Client: What is the target, and where does the binder sit?

Consultant: It is thiamin pyrophosphokinase 1 from Schistosoma. A 68-residue minibinder pairs with two of its strands and covers neighboring hydrophobic side chains and a helix. All structures and outcomes here are computed predictions, not assay measurements.

Client: Here is the target sequence: MSGGRFDHEMGLIKTLYETKKLTNIPLLLVSECSVTFLLDEGEHTIRASTGYEAQHVGLIPVGQPCQVTTTGLQWNLDNGTLSFDDIVSTSNRLLDEIVYIKCNRPLLFTMEYKNDMIN

And the starting binder, our current lead: PNYDEIFERMSRIEIRYKGKLAPIIIGVVDMSKGEVEVSATSSADKEDVEKEAKFLKKEVKKIYDANN

Structure prediction before any mutation:
């Protein structure tokens, strides 16, 4: 089993941030077991209805603390602060078909899905 | 991997930014082969998005290779 190797995941994250410098179009990177993309600051509504979305979702404030408001997740925030030296949102879950996320800084969104789609 | 099936399913993901549907670019990464395949989806169906996707396919691969 090779899913979740940390250095590979850091490489994907770096790729997302470097690509952001080239385009304002969101890049969704689909790896063996996850879909990961970078949300710009602002309000977002995400329909994640692939048919194979798994339960775990992560909101990760890479680089800077983020003020975040969400609906549609198991654990929502109401202008809460996410930061690496305090609280990150790992092991969250999609509850609704549509998820709302407002963030004041770029925020990494990652979603687990069944990996047999790539094989 | 079945890239066509993966692209079809992942293209069903919608992101609305400030109420407007955003075009998205999907990159499927095969970590075992060190490959990335990029395609664009857009409800707008604009030639500009396709041109940008072709450009980004090259650039994303360069960036991915440099980081992995």

What does the binder mutation E14→Y do?

Consultant: It is predicted to be tolerated. Tyrosine gives up a salt bridge to target R47, keeps the backbone hydrogen bond and reaches target I98. Only improvements are carried forward, so the current lead stays.

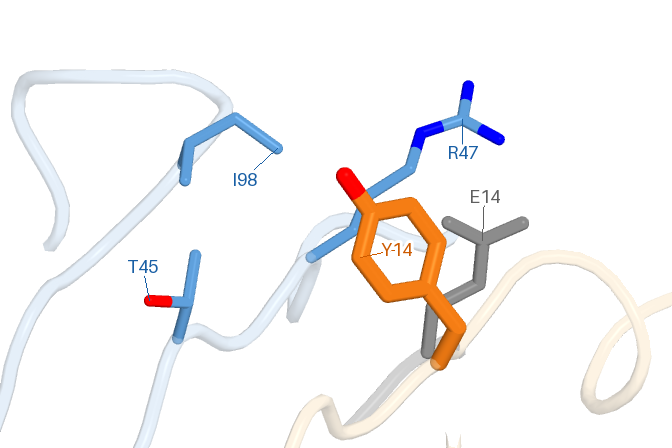
E14→Y beside target T45, R47 and I98, with the old side chain gray, the new orange and the target blue. Dashes in these pictures mark polar contacts in a single prediction; the text goes by what most predictions agree on, which may be fewer bonds.

Client: What about R9→E with R12→E?

Consultant: The modelled interaction is about as strong. R9 lies against target Y52 and M117, whereas glutamate only grazes target T50 and Y52. Position 12 stays peripheral with either charge.

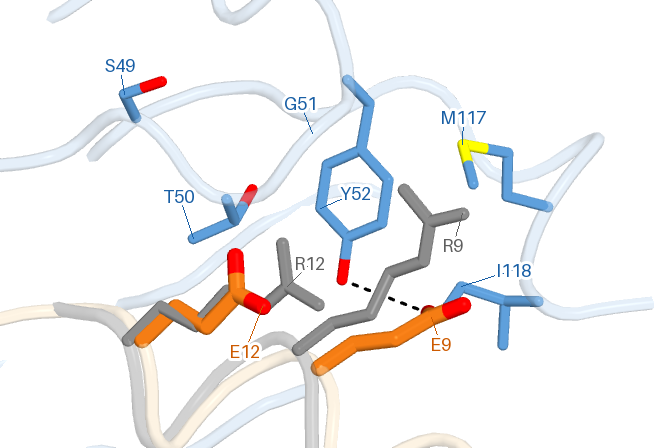
R9→E and R12→E near target S49, T50, Y52 and M117.

Client: And I24→V?

Consultant: Predicted binding holds steady. The smaller loop residue still rests on target L28, so the extra carbon seems dispensable.

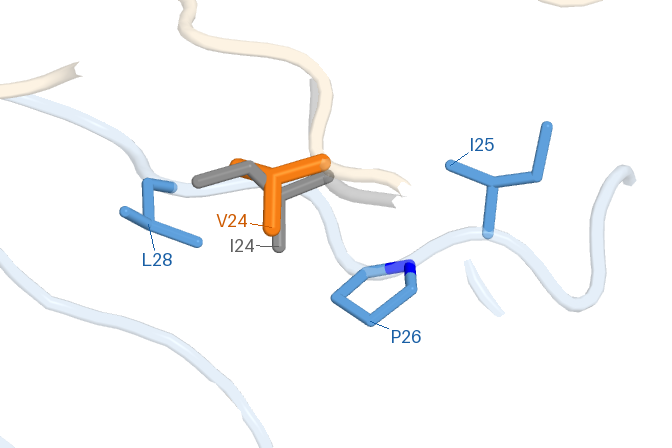
I24→V near target I25, P26 and L28.

Client: How does a candidate with E14→W and V60→E fare?

Consultant: It is far less likely to bind, by the model. Tryptophan adds contact with target T45 and I98, but position 60, in the second helix, loses target L27, and binder Y64 and N67 also shed contacts. A charge facing hydrophobic surface is a plausible cause, though neither mutation is isolated.

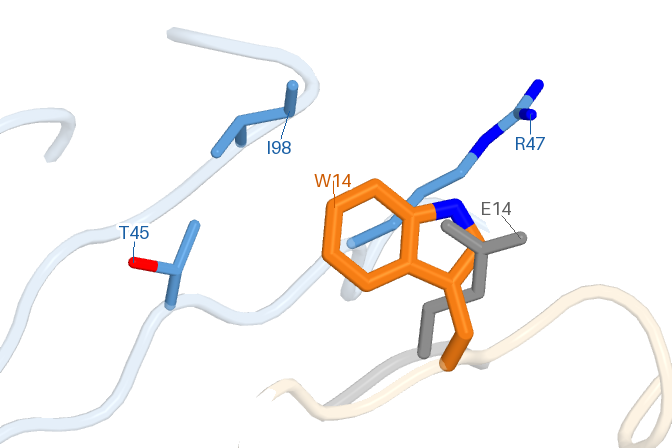
E14→W beside target T45, R47 and I98.

Client: E14→L with I26→V?

Consultant: The pair is predicted to be tolerated. Leucine keeps the backbone bond to target R47 without the salt bridge, and position 26, in the second strand, only brushes the target either way.

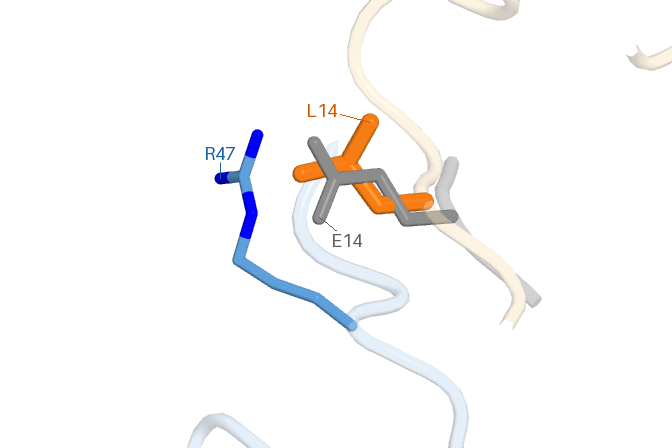
E14→L beside target R47.

Client: What happens with E14→K and Y17→R?

Consultant: Modelled binding hardly changes. Y17 meets target E41, G42 and H44; arginine instead contacts target N24 and P26 and forms a salt bridge with target D40. Those contacts may offset the losses, which include binder K18's backbone bond to target E43.

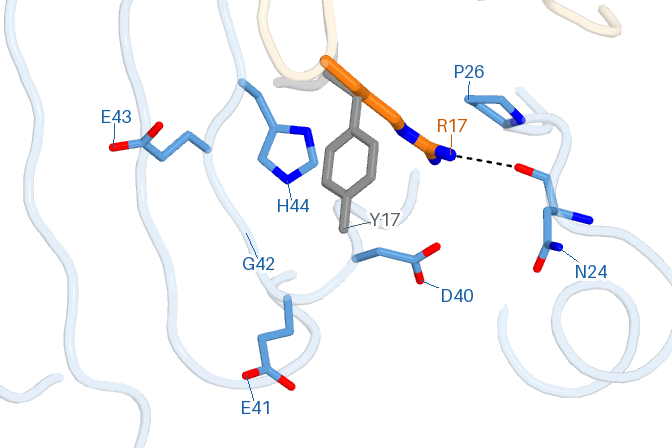
Y17→R among target N24, P26, D40, E41 and H44.

Client: And E14→K alone?

Consultant: It is about as likely to bind, by the model. Even with the charge reversed, the backbone bond and packing with target R47 persist, suggesting that the salt bridge contributes little.

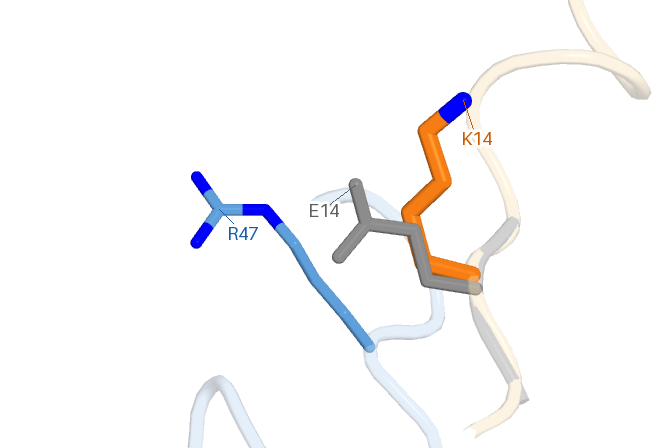
E14→K beside target R47.

Client: What of G27→A with V29→P?

Consultant: The predicted effect is neutral. Alanine preserves the strand pairing with target L28 and V30. Proline, lacking an amide hydrogen, loses the bond to target V30 and most contact with target L12. New packing by binder I26 and V28 may compensate.

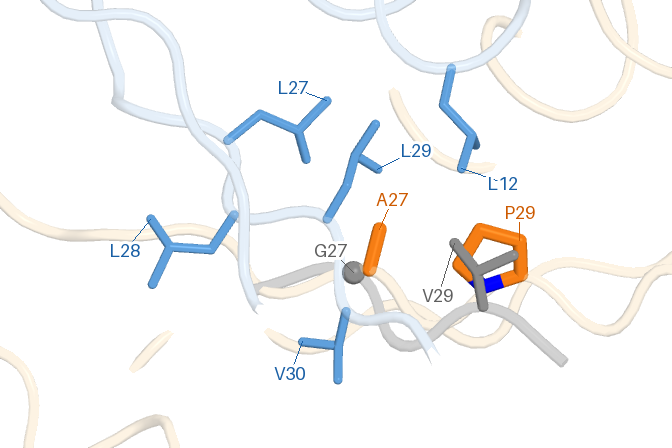
G27→A and V29→P near target L12, L28 and V30.

Client: How about A22→Q with I63→Y?

Consultant: The modelled interaction gets much stronger, and this candidate becomes the current lead. Glutamine stays against target P26. In the second helix, position 63 moves from target T15 and E18 to target H8 and G11, its backbone hydrogen-bonding to that histidine. Binder D48 also gains target T23. The helix may be better seated, but neither mutation can be credited alone.

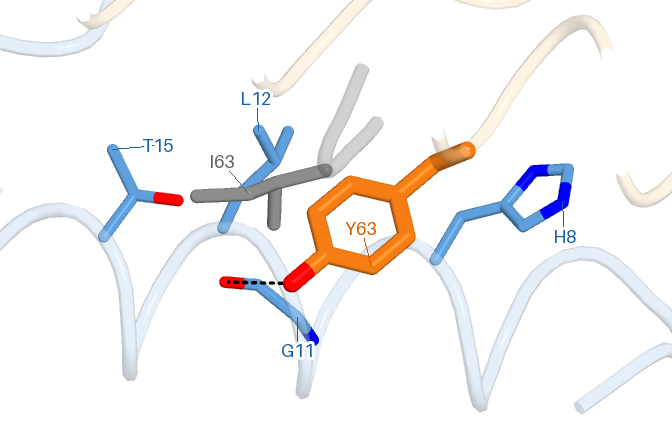
I63→Y near target H8, G11 and T15, with the old binder laid onto the new pose.

Client: From there, R16→K and L56→M?

Consultant: Together they are predicted to be damaging. Lysine keeps the backbone bond to target T45. Methionine trades leucine's contacts with target L27 and L29 for target T19, L22 and T23, while binder D48 loses packing. Leucine may better fit that hydrophobic strand.

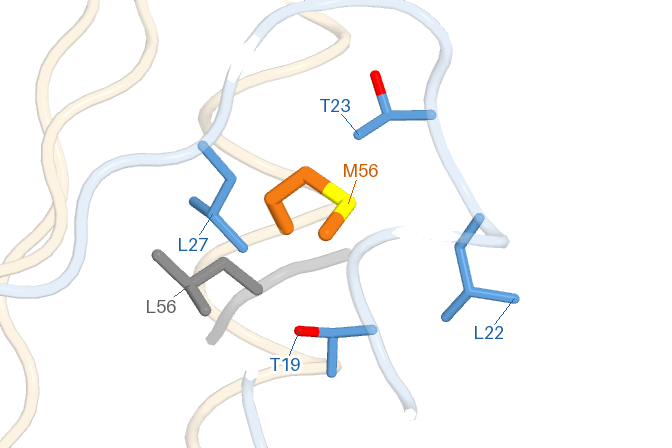
L56→M near target T19, L22, T23 and L27, with the old binder laid onto the new pose.

Client: I6→V with R12→N?

Consultant: This candidate is less likely to bind, by the model. Both first-helix positions make only glancing contact before and after. Binder Y63 loses its packing against target H8, but the local contacts don't explain the decline.

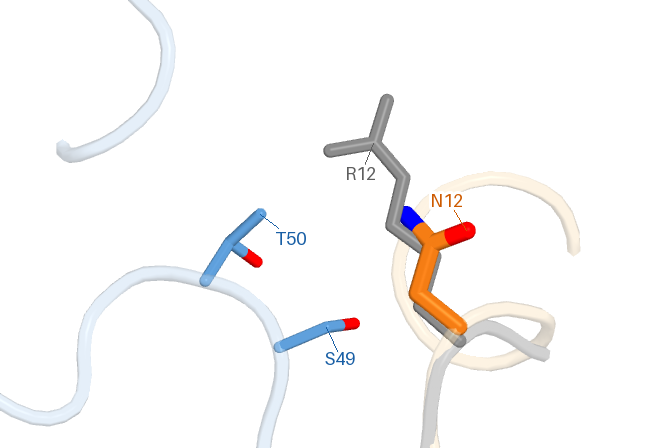
R12→N near target S49 and T50.

Client: What does S42→P do?

Consultant: Predicted binding is essentially unchanged. This loop position has no lasting target contact as either residue.

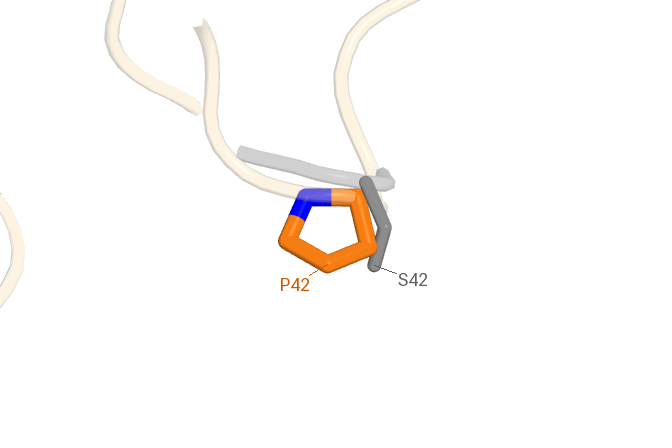
S42→P, with no target residue close enough to draw.

Client: And R12→S?

Consultant: It is predicted to be tolerated. Serine hydrogen-bonds to the backbone of target S49, which arginine only skims. An exposed bond competes with water, perhaps explaining why it brings no gain.

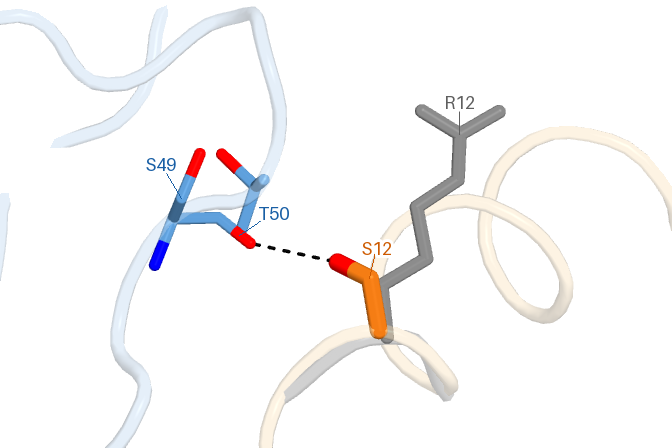
R12→S near target S49 and T50.

Client: What about I13→L with I26→V?

Consultant: The modelled interaction stays level. Leucine retains target L28 but loses target V35 and T50, while valine settles against that same L28, possibly balancing the loss.

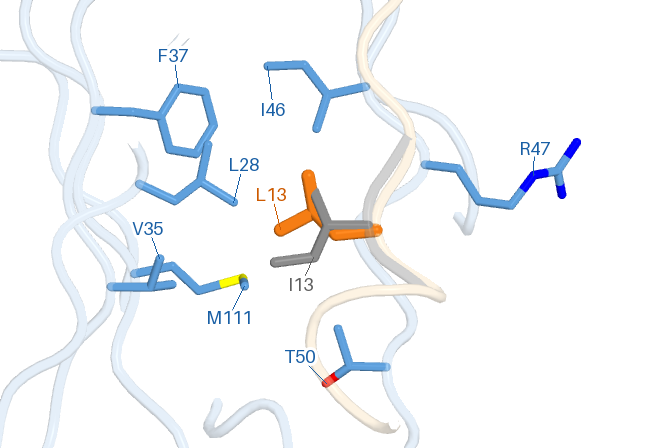
I13→L among target L28, V35, F37 and T50.

Client: M10→F and I25→F?

Consultant: The modelled interaction gets weaker. Both rings keep the old contacts, with F10 adding target M117 and F25 adding target T23. However, binder V28 and D48 lose their packing, so extra bulk at one or both sites may displace other parts of the interface.

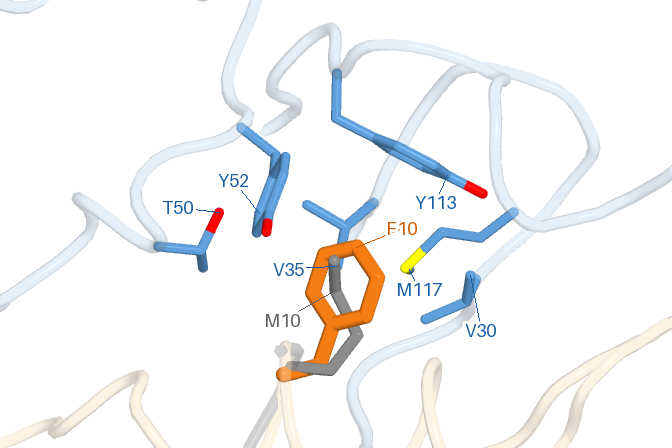
M10→F among target V30, V35, Y113 and M117.

Client: How does E52→V fare?

Consultant: It is predicted to be advantageous and joins the current lead. Glutamate hydrogen-bonds to target T23; valine instead nestles against target T19 and L27. A small nonpolar side chain probably suits this patch, sparing the cost of partly burying a charge.

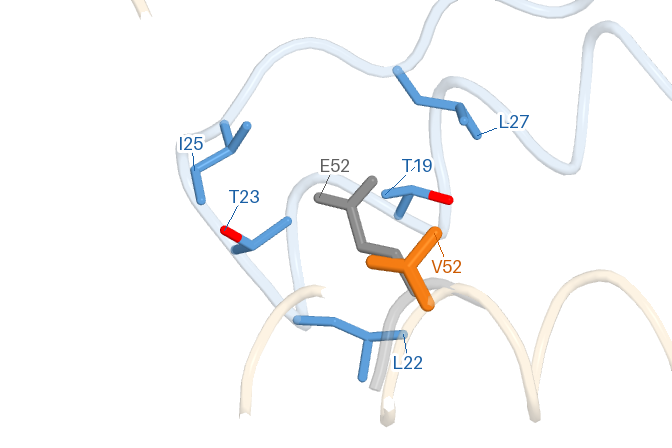
E52→V near target T19, T23 and L27.

Client: And R16→H?

Consultant: Binding is about equally likely, by the model. Histidine adds packing against target T45, but the backbone bond there, which both residues make, seems to be what matters.

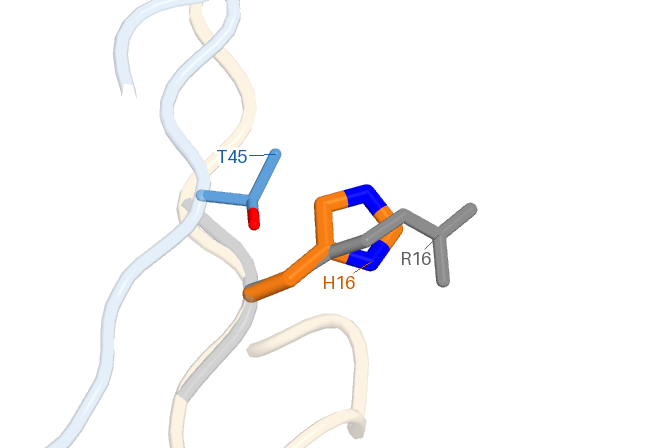
R16→H beside target T45.

Client: What about E14→W with N67→D?

Consultant: These mutations are predicted to be tolerated. Aspartate keeps asparagine's hydrogen bond to target H8, and tryptophan spreads from target R47 onto T45, I46 and I98 without evident benefit. That points to V60→E as the problem in the earlier tryptophan candidate, although the backgrounds differ.

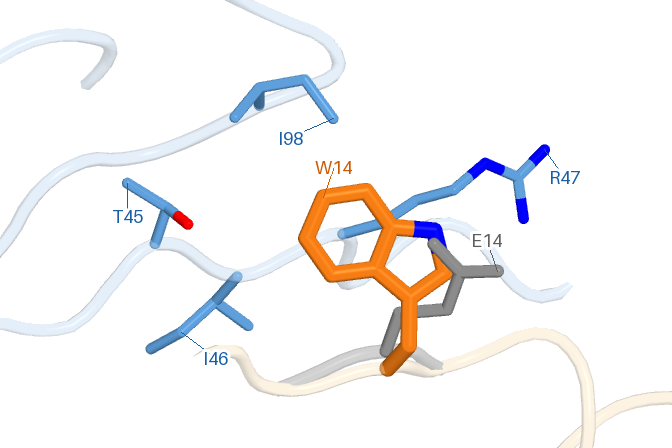
E14→W beside target T45, I46, R47 and I98.

Client: Which candidate is best overall?

Consultant: The one carrying A22→Q, E52→V and I63→Y, which by the model is far more likely to bind than the start.

Its sequence is: PNYDEIFERMSRIEIRYKGKLQPIIIGVVDMSKGEVEVSATSSADKEDVEKVAKFLKKEVKKYYDANN

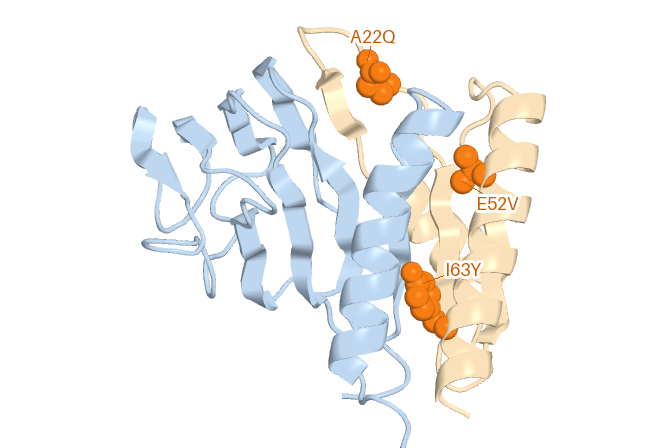
The final complex, with the target pale blue, the binder pale orange and the mutated side chains as orange spheres.

Client: So what does this target want from a binder?

Consultant: The predictions favor backbone pairing flanked by well-fitted hydrophobic side chains. Binder positions 14, 16 and 18 pair with target R47, T45 and E43, while binder 25, 27 and 29 pair with target P26, L28 and V30. Side chains can vary at 14 and 16, and at 14 even charge seems unimportant. Binder M10, I13 and I15 cover the patch around target L28, V35 and F37.

In the second helix, the predictions favor valine at 52 and leucine at 56, facing target L27 and L29, and tyrosine at 63 near target G11, accompanied by glutamine at loop position 22. They caution against glutamate at 52 and, from paired mutations only, against glutamate at 60, methionine at 56, phenylalanines at 10 and 25, and valine at 6 with asparagine at 12. Adding contacts does not by itself improve predicted binding.